Substitutions in a nanobody designed against the thiosulfate sulfurtransferase GlpE

The target is GlpE from Gammaproteobacteria: MSNWTHITADELLPNITEWNIVDIRDGNAFSQGHIPGAFHLTNDNVYDYIHKHDFTTPLVVVCYVGNSSRGAAEVLSNSGFENVYSLDGGMSFWRSAHPNIIEFQDD

The starting nanobody and first reference, numbered sequentially along the chain: QVQLVESGGGLVQAGGSLRLSCAASGISISSNNMAWYRQDPGKQRALVARITSRGRTNYDDSVKGRFTISRDNAKNTVHLQMNSLKPEDTAVYYCNALNLYGGVNYWGQGTQVTVSS

Predicted starting complex, target first:
Amino acid sequence: MSNWTHITADELLPNITEWNIVDIRDGNAFSQGHIPGAFHLTNDNVYDYIHKHDFTTPLVVVCYVGNSSRGAAEVLSNSGFENVYSLDGGMSFWRSAHPNIIEFQDD
Amino acid sequence: QVQLVESGGGLVQAGGSLRLSCAASGISISSNNMAWYRQDPGKQRALVARITSRGRTNYDDSVKGRFTISRDNAKNTVHLQMNSLKPEDTAVYYCNALNLYGGVNYWGQGTQVTVSS
Repeated sequence: MSNWTHITADELLPNITEWNIVDIRDGNAFSQGHIPGAFHLTNDNVYDYIHKHDFTTPLVVVCYVGNSSRGAAEVLSNSGFENVYSLDGGMSFWRSAHPNIIEFQDD
Repeated sequence: QVQLVESGGGLVQAGGSLRLSCAASGISISSNNMAWYRQDPGKQRALVARITSRGRTNYDDSVKGRFTISRDNAKNTVHLQMNSLKPEDTAVYYCNALNLYGGVNYWGQGTQVTVSS
């Protein structure tokens, strides 16, 4: 019952304050720049994330270059999220397309 | 085929204890997160307890101090020790294996726990 699809950086951009964004890269990569408002999703916090979030809000999964986010999107879709997307090109392409729309955190 | 099989459920009086077991086959639990969920009729499954591959645990507030999740990687099993049981603990309990990076999301068929007053 997986129901995820692809989304481009340009399609995501107008929705970054309204939709949920999860970043599955390692903690160093996340700290060195991520999409504003993105949550750093790991195996340590994924159960808590599923428990705390509304399944009807669109959810975008971000990885390094857009490959591993597809498997993670599958897991999240099968966990109950109704509108799951994998970001094409990952954070690599986002930096190229929107270099001034990047947030930094120590995590 | 991947299979998770729960056992150890049953009928118990309030204040009693039960130990649930989840036997995995077709996958090794050693690299996976494991969790117990429970479900009342007509409701969605609710997270009860989880344990990471490295052994870190977390519990729903309603069971904290009474339930203990543990894993035995050598036997490929996960357990839920349930003490001081209350009637509100009555539910079908499900075992879950999950790995965000490995694309793993498997569920058992559930075991009934009924706590009588």

All structures and binding outcomes here are predictions, with no affinity measurements behind them.

(1) A97G+L100E+Y101W alters three CDR3 residues. A97 only grazes target Y47, and Y101 rests on target N43. L100 packs against target I24, L41, T42, A72 and L76, and hydrogen-bonds through its backbone to target N43. The mutant is computed to be strongly unfavorable, and no reliable binding pose emerges. Placing a carboxylate in the largely hydrophobic pocket around L100 is a plausible cause, although the three changes cannot be separated.

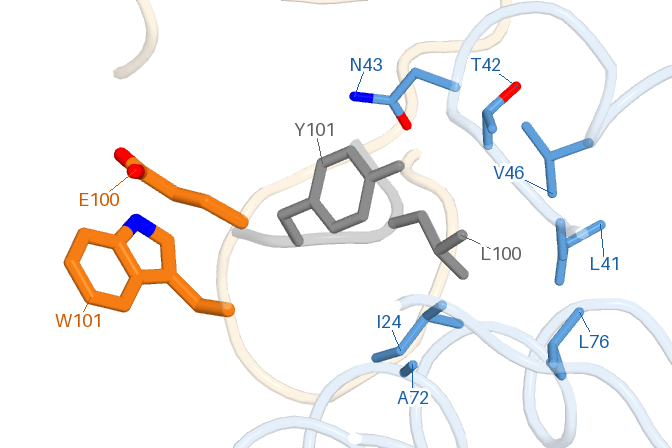
L100E and Y101W are overlaid on the reference pose near target I24, L41, T42, N43, A72 and L76, with old side chains gray, new ones orange and target residues blue. Only one of the repeated predictions is pictured each time, with dashes for its possible hydrogen bonds; the text follows the consensus of the predictions, so the two can differ.

(2) In N33K+N99S+Y101W, all three original residues meet target N43. N33 in CDR1 hydrogen-bonds to its side chain and backbone while also packing on target Y47, N99 supplies another hydrogen bond, and Y101 lies against it. Relative to the reference, the combination is computed to be highly unfavorable. The complex cannot be modelled with confidence, perhaps because a long lysine, a shorter serine and a bulkier ring together disturb a closely fitted polar network.

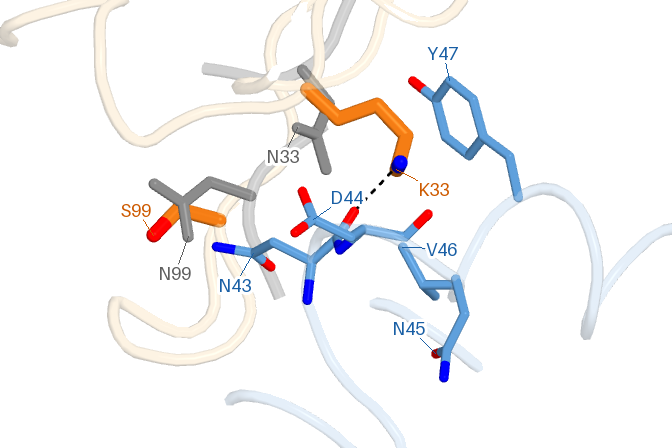
N33K and N99S are shown with target N43, D44, N45, V46 and Y47.

(3) L98S+L100G+G103A falls within CDR3. L98 packs on target V46, Y47 and V75, L100 fills the neighboring pocket, and G103 brushes target G71 and V75. These changes are computed to be unfavorable by a wide margin and leave the binding mode uncertain. Removing both leucines strips much of the loop's nonpolar surface, which probably outweighs the methyl group added at 103.

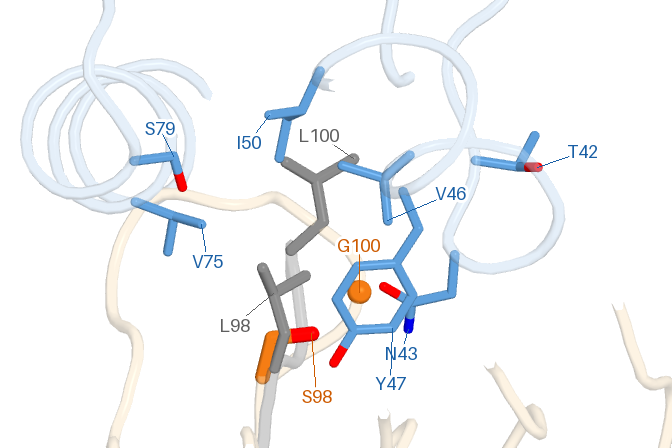
L98S and L100G are overlaid on the reference pose beside target T42, N43, V46, Y47 and V75.

(4) N96L replaces a CDR3 asparagine that both hydrogen-bonds to target Y47 and packs against it. This single change is computed to be strongly unfavorable. Leucine keeps the packing but cannot form the hydrogen bond, and framework L47 of the binder also loses touch with the tyrosine. Binder L100 trades target L76 for V75, while binder Y101 and N105 gain packing on target I24 and V75, respectively. The position seems to need a polar partner for the tyrosine more than extra hydrophobic surface.

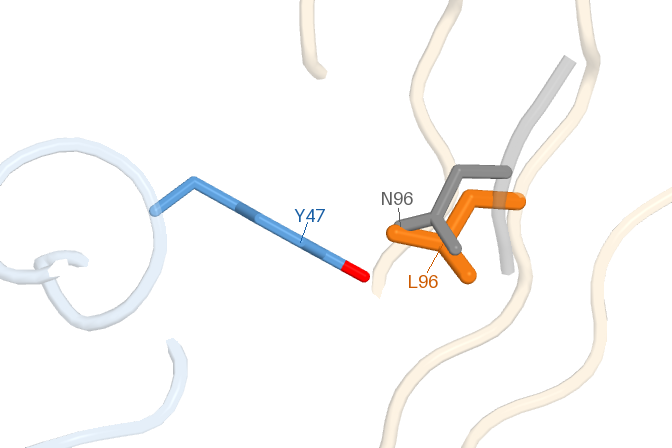
N96L is shown next to target Y47.

(5) R54S shortens a CDR2 residue that has no persistent contact with the target. The effect is computed to be about neutral, so the reference is retained. The serine just reaches target D44, while packing is lost between binder N33 and target N43 and between binder L47 and target Y47. The arginine apparently contributes little, despite the acidic residue nearby.

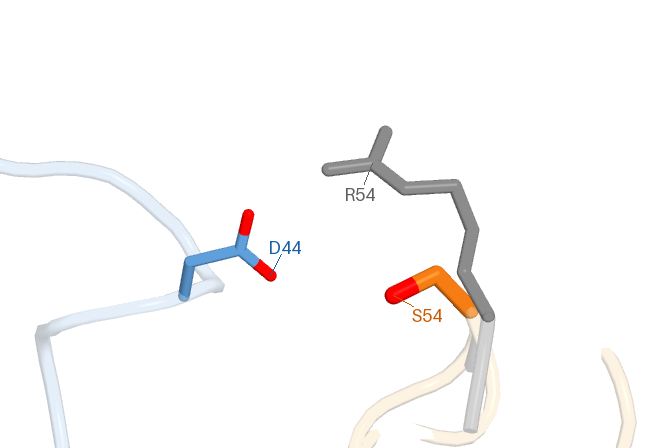
R54S is shown near target D44.

(6) N105F exchanges a CDR3 residue that hydrogen-bonds to target S79 and to the backbone of target V75. The change is computed to be favorable, and this mutant becomes the reference. Phenylalanine gives up both hydrogen bonds and instead packs across target V75, N78 and S79. A broad ring covering this helical surface is probably worth more than polar bonds for which water can compete.

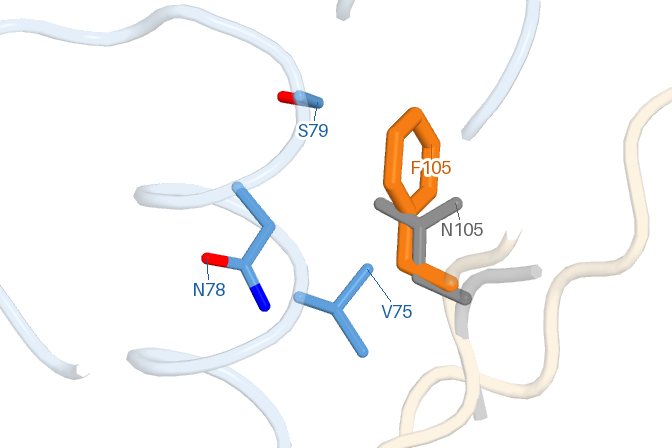
N105F is shown against target V75, N78 and S79.

(7) L98K+N99T+F105G involves the leucine on target V46, Y47 and V75, the asparagine bonded to target N43, and the newly installed phenylalanine. Against the updated reference, it is computed to be highly unfavorable, with no dependable pose. A charge at a nonpolar contact, altered hydrogen-bond geometry and loss of the ring could each contribute.

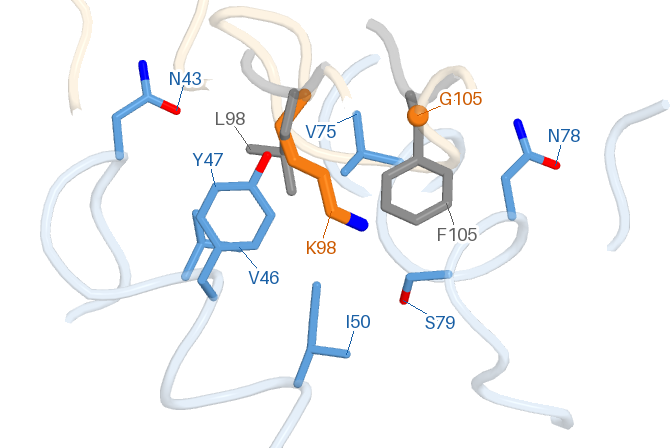
L98K and F105G are overlaid on the reference pose near target V46, Y47, V75, N78 and S79.

(8) N96S+L100V+F105L puts smaller residues at three CDR3 contacts. N96 bonds to target Y47, L100 packs on target I24, L41, T42 and A72, and F105 covers target V75, N78 and S79. The set is computed to be strongly unfavorable, and the nanobody has no convincing placement. Each change preserves polar or nonpolar character, which suggests that reach and shape also matter at one or more of these sites.

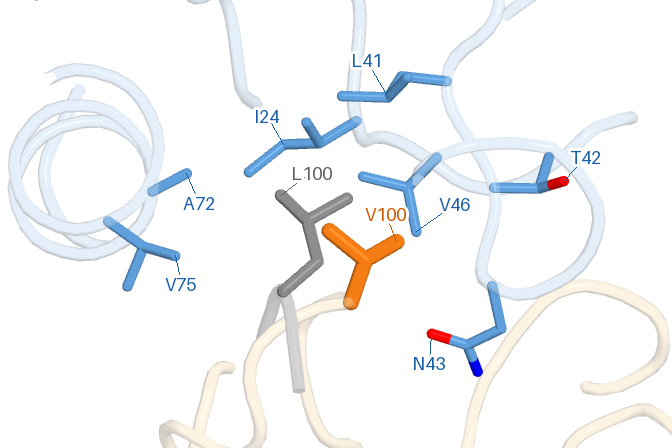
L100V is shown among target I24, L41, T42, N43, V46, A72 and V75.

(9) T52R+N99T+F105D combines a change in CDR2, where T52 lightly touches target D44, with changes to the N99 bond to target N43 and the F105 packing around target V75. The outcome is computed to be very unfavorable. Without a trustworthy pose, the cause remains open. Aspartate is a poor chemical substitute for a ring lying on valine, but the other two changes may share responsibility.

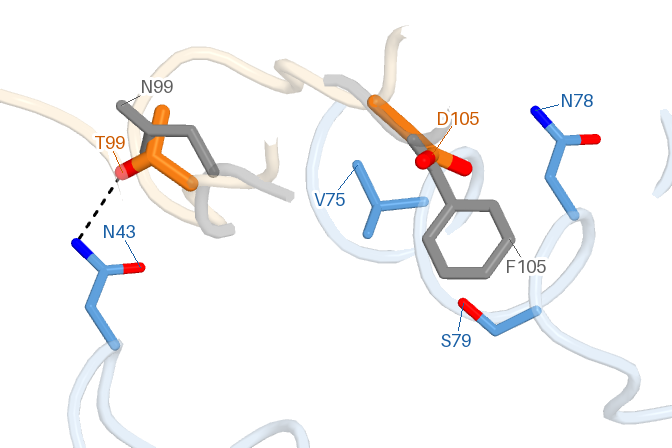
F105D and N99T are shown with target N43, V75, N78 and S79.

(10) T52K alters only the CDR2 threonine at the fringe of target D44. It is computed to be strongly unfavorable. The lysine forms a salt bridge with that aspartate, but the nanobody shifts. Binder N33 loses its bond to the backbone of target N43, and binder N33 and A35 both stop packing on target Y47. New contacts from binder Q44 to target H51, binder R45 to target Y47 and binder L98 to target N43 evidently do not compensate. A long side chain here appears to displace the central interface, even when its charge is complementary.

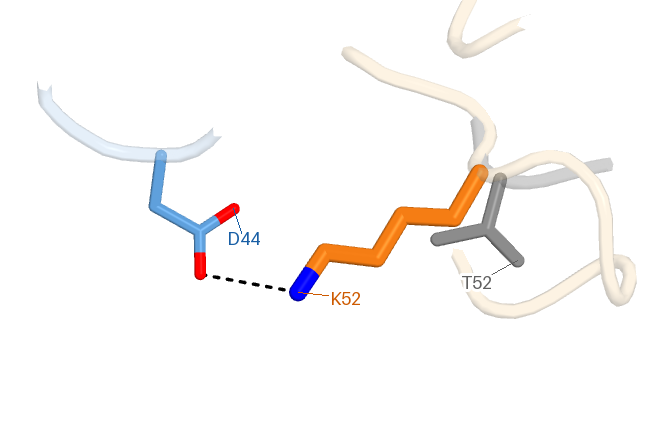
T52K is shown near target D44, with the reference binder overlaid on the mutant's pose.

(11) S28A+R54S+R56I changes two residues without lasting target contacts, S28 in CDR1 and R54 in CDR2, together with R56, which forms a salt bridge to target D44. Together they are computed to be favorable, and all three are carried forward in the new reference. S54 now hydrogen-bonds to target D44 and I56 packs against it, while A28 remains out of contact. Compact neighbors may fit around the aspartate better than two flexible arginines. R54S alone was about neutral in an earlier background, so the gain may depend on the other changes or on their combination.

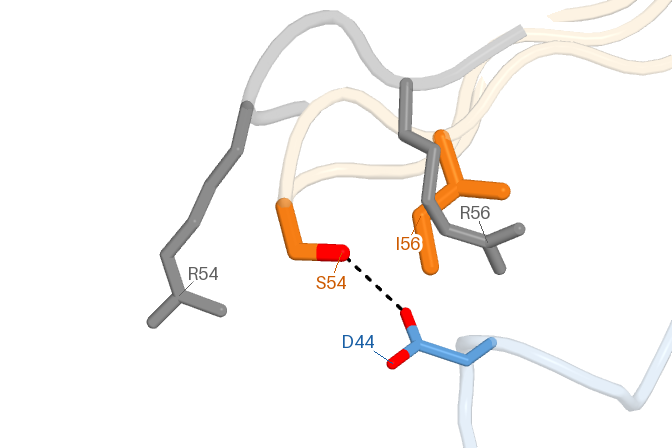
R54S and R56I are shown around target D44.

(12) T57I+L100I+G103V spans CDR2 and CDR3. T57 has no regular target contact, L100 occupies the pocket formed by target I24, L41, T42, A72 and L76, and G103 skims target G71 and V75. This mutant is computed to be favorable and replaces the reference. I100 keeps the backbone bond to target N43 and packs on a smaller set of target residues, L41, T42 and V46. V103 packs on target G71, I57 stays off the interface, and binder L47 loses its packing on target Y47. Valine may fill the space over the target glycine, but no individual change can be credited.

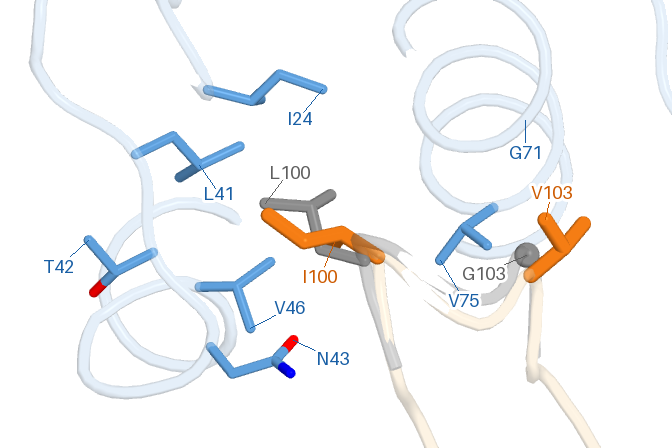
L100I and G103V are shown with target I24, L41, T42, N43, V46, G71 and V75.

(13) Y101S removes the CDR3 aromatic ring that lies against target N43. The change is computed to be unfavorable. Serine scarcely reaches the asparagine, and the adjacent binder I100 gives up target T42 for V75 and L76. The tyrosine probably both covers target N43 and helps position the loop.

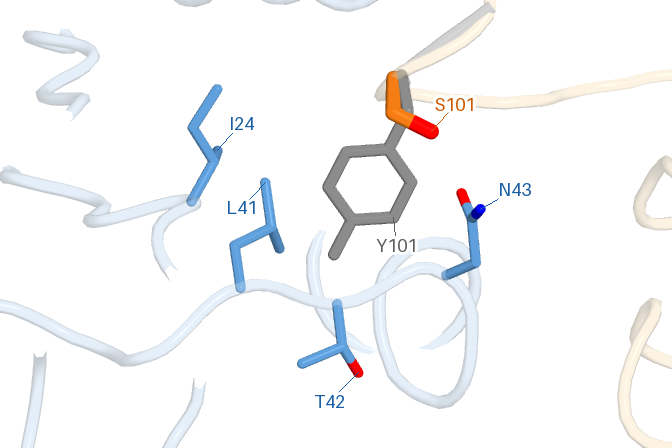
Y101S is shown near target I24, L41, T42 and N43.

(14) R50G+I56P+N96V affects two CDR2 residues and one in CDR3. R50 forms a salt bridge with target D48, bonds to the backbone of target D44 and packs on target Y47. I56 rests on target D44, and N96 hydrogen-bonds to target Y47. The mutant is computed to be highly unfavorable and yields no credible pose. Glycine cannot replace the arginine's interactions, proline may distort CDR2, and valine, like leucine earlier, lacks a polar group for the tyrosine. Their separate costs are unknown.

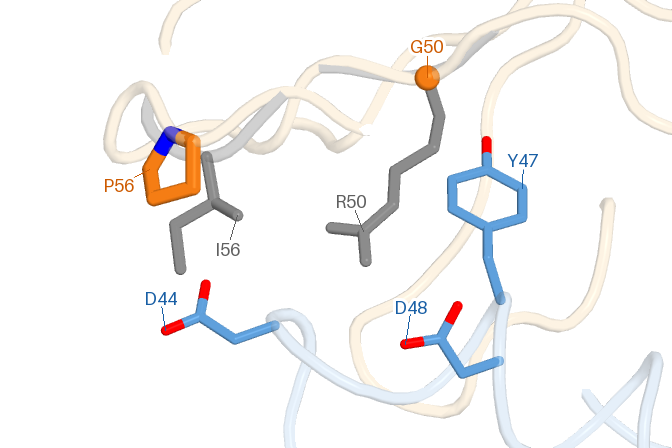
R50G and I56P are overlaid on the reference pose beside target D44, Y47 and D48.

(15) N33S shortens the CDR1 residue that bonds to the backbone of target N43 and packs on target N43 and Y47. This is computed to be essentially neutral, and the reference keeps asparagine. Serine preserves that bond and the packing on target Y47, and adds a backbone hydrogen bond to the tyrosine. Binder L47 and N96 also gain contacts with target Y47, whereas binder Y37 loses its bond and packing with target H51. These gains and losses may roughly cancel.

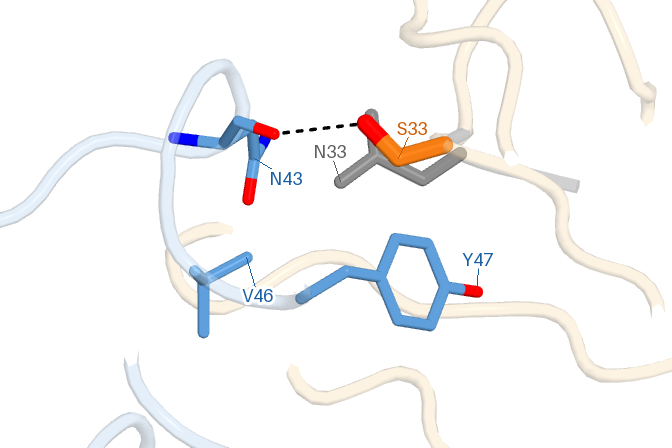
N33S is shown with target N43, V46 and Y47.

(16) Y101T places a small, branched residue where the tyrosine packs on target N43. The result is computed to be unfavorable. Threonine makes only marginal contact, and binder I100 moves from target T42 and V46 toward A72, V75 and L76. The resemblance to Y101S suggests that a hydroxyl group cannot stand in for the ring's size and reach.

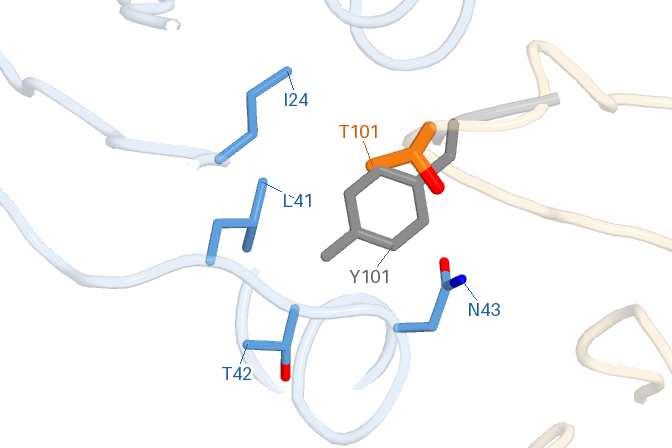
Y101T is shown near target I24, L41, T42 and N43.

The best design overall is mutant 12, which carries S28A+R54S+R56I+T57I+L100I+G103V+N105F. It has a confidently modelled interface and is computed to be far more favorable than the starting nanobody.

Its sequence is: QVQLVESGGGLVQAGGSLRLSCAASGIAISSNNMAWYRQDPGKQRALVARITSSGIINYDDSVKGRFTISRDNAKNTVHLQMNSLKPEDTAVYYCNALNIYGVVFYWGQGTQVTVSS

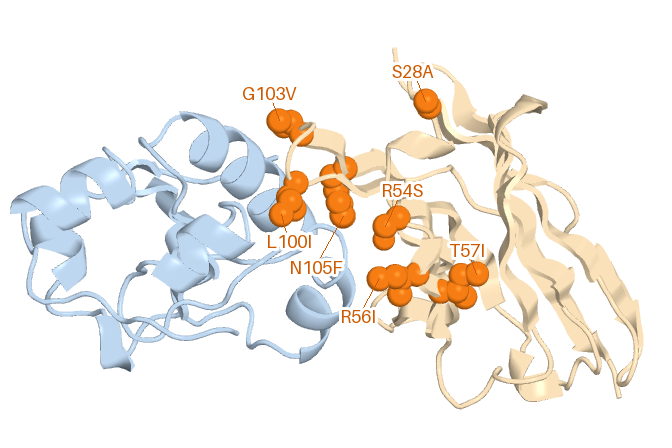
The complete final complex is shown with GlpE in pale blue, the nanobody in pale orange and the side chains that differ from the start as orange spheres.

The predictions favor a binder that surrounds target Y47 and N43 with closely fitted contacts. Binder N33, A35, Y37, R50 and L98 pack on the tyrosine, and N96 gives it a hydrogen bond that nonpolar leucine cannot replace. Target N43 takes hydrogen bonds from binder N33, N99 and the backbone of I100, with serine also tolerated at 33. A large ring at binder position 101 is preferred over serine or threonine. Binder R50 pairs with target D48, and framework Y37 and L47 meet target H51.

On the target's nonpolar surface, the predictions favor hydrophobic CDR3 side chains: leucine at 98, isoleucine or leucine at 100, valine at 103 and phenylalanine at 105. Of these, only the phenylalanine is shown to help by a single change. Around target D44, the favored design uses compact binder residues, with T52 and S54 hydrogen-bonding and I56 packing. The models argue against a long, positively charged residue at 52, even one that forms a salt bridge. They also discourage charges or glycine at 98, 100 and 105, and stripping the side chain from R50, although that evidence comes only from combined changes.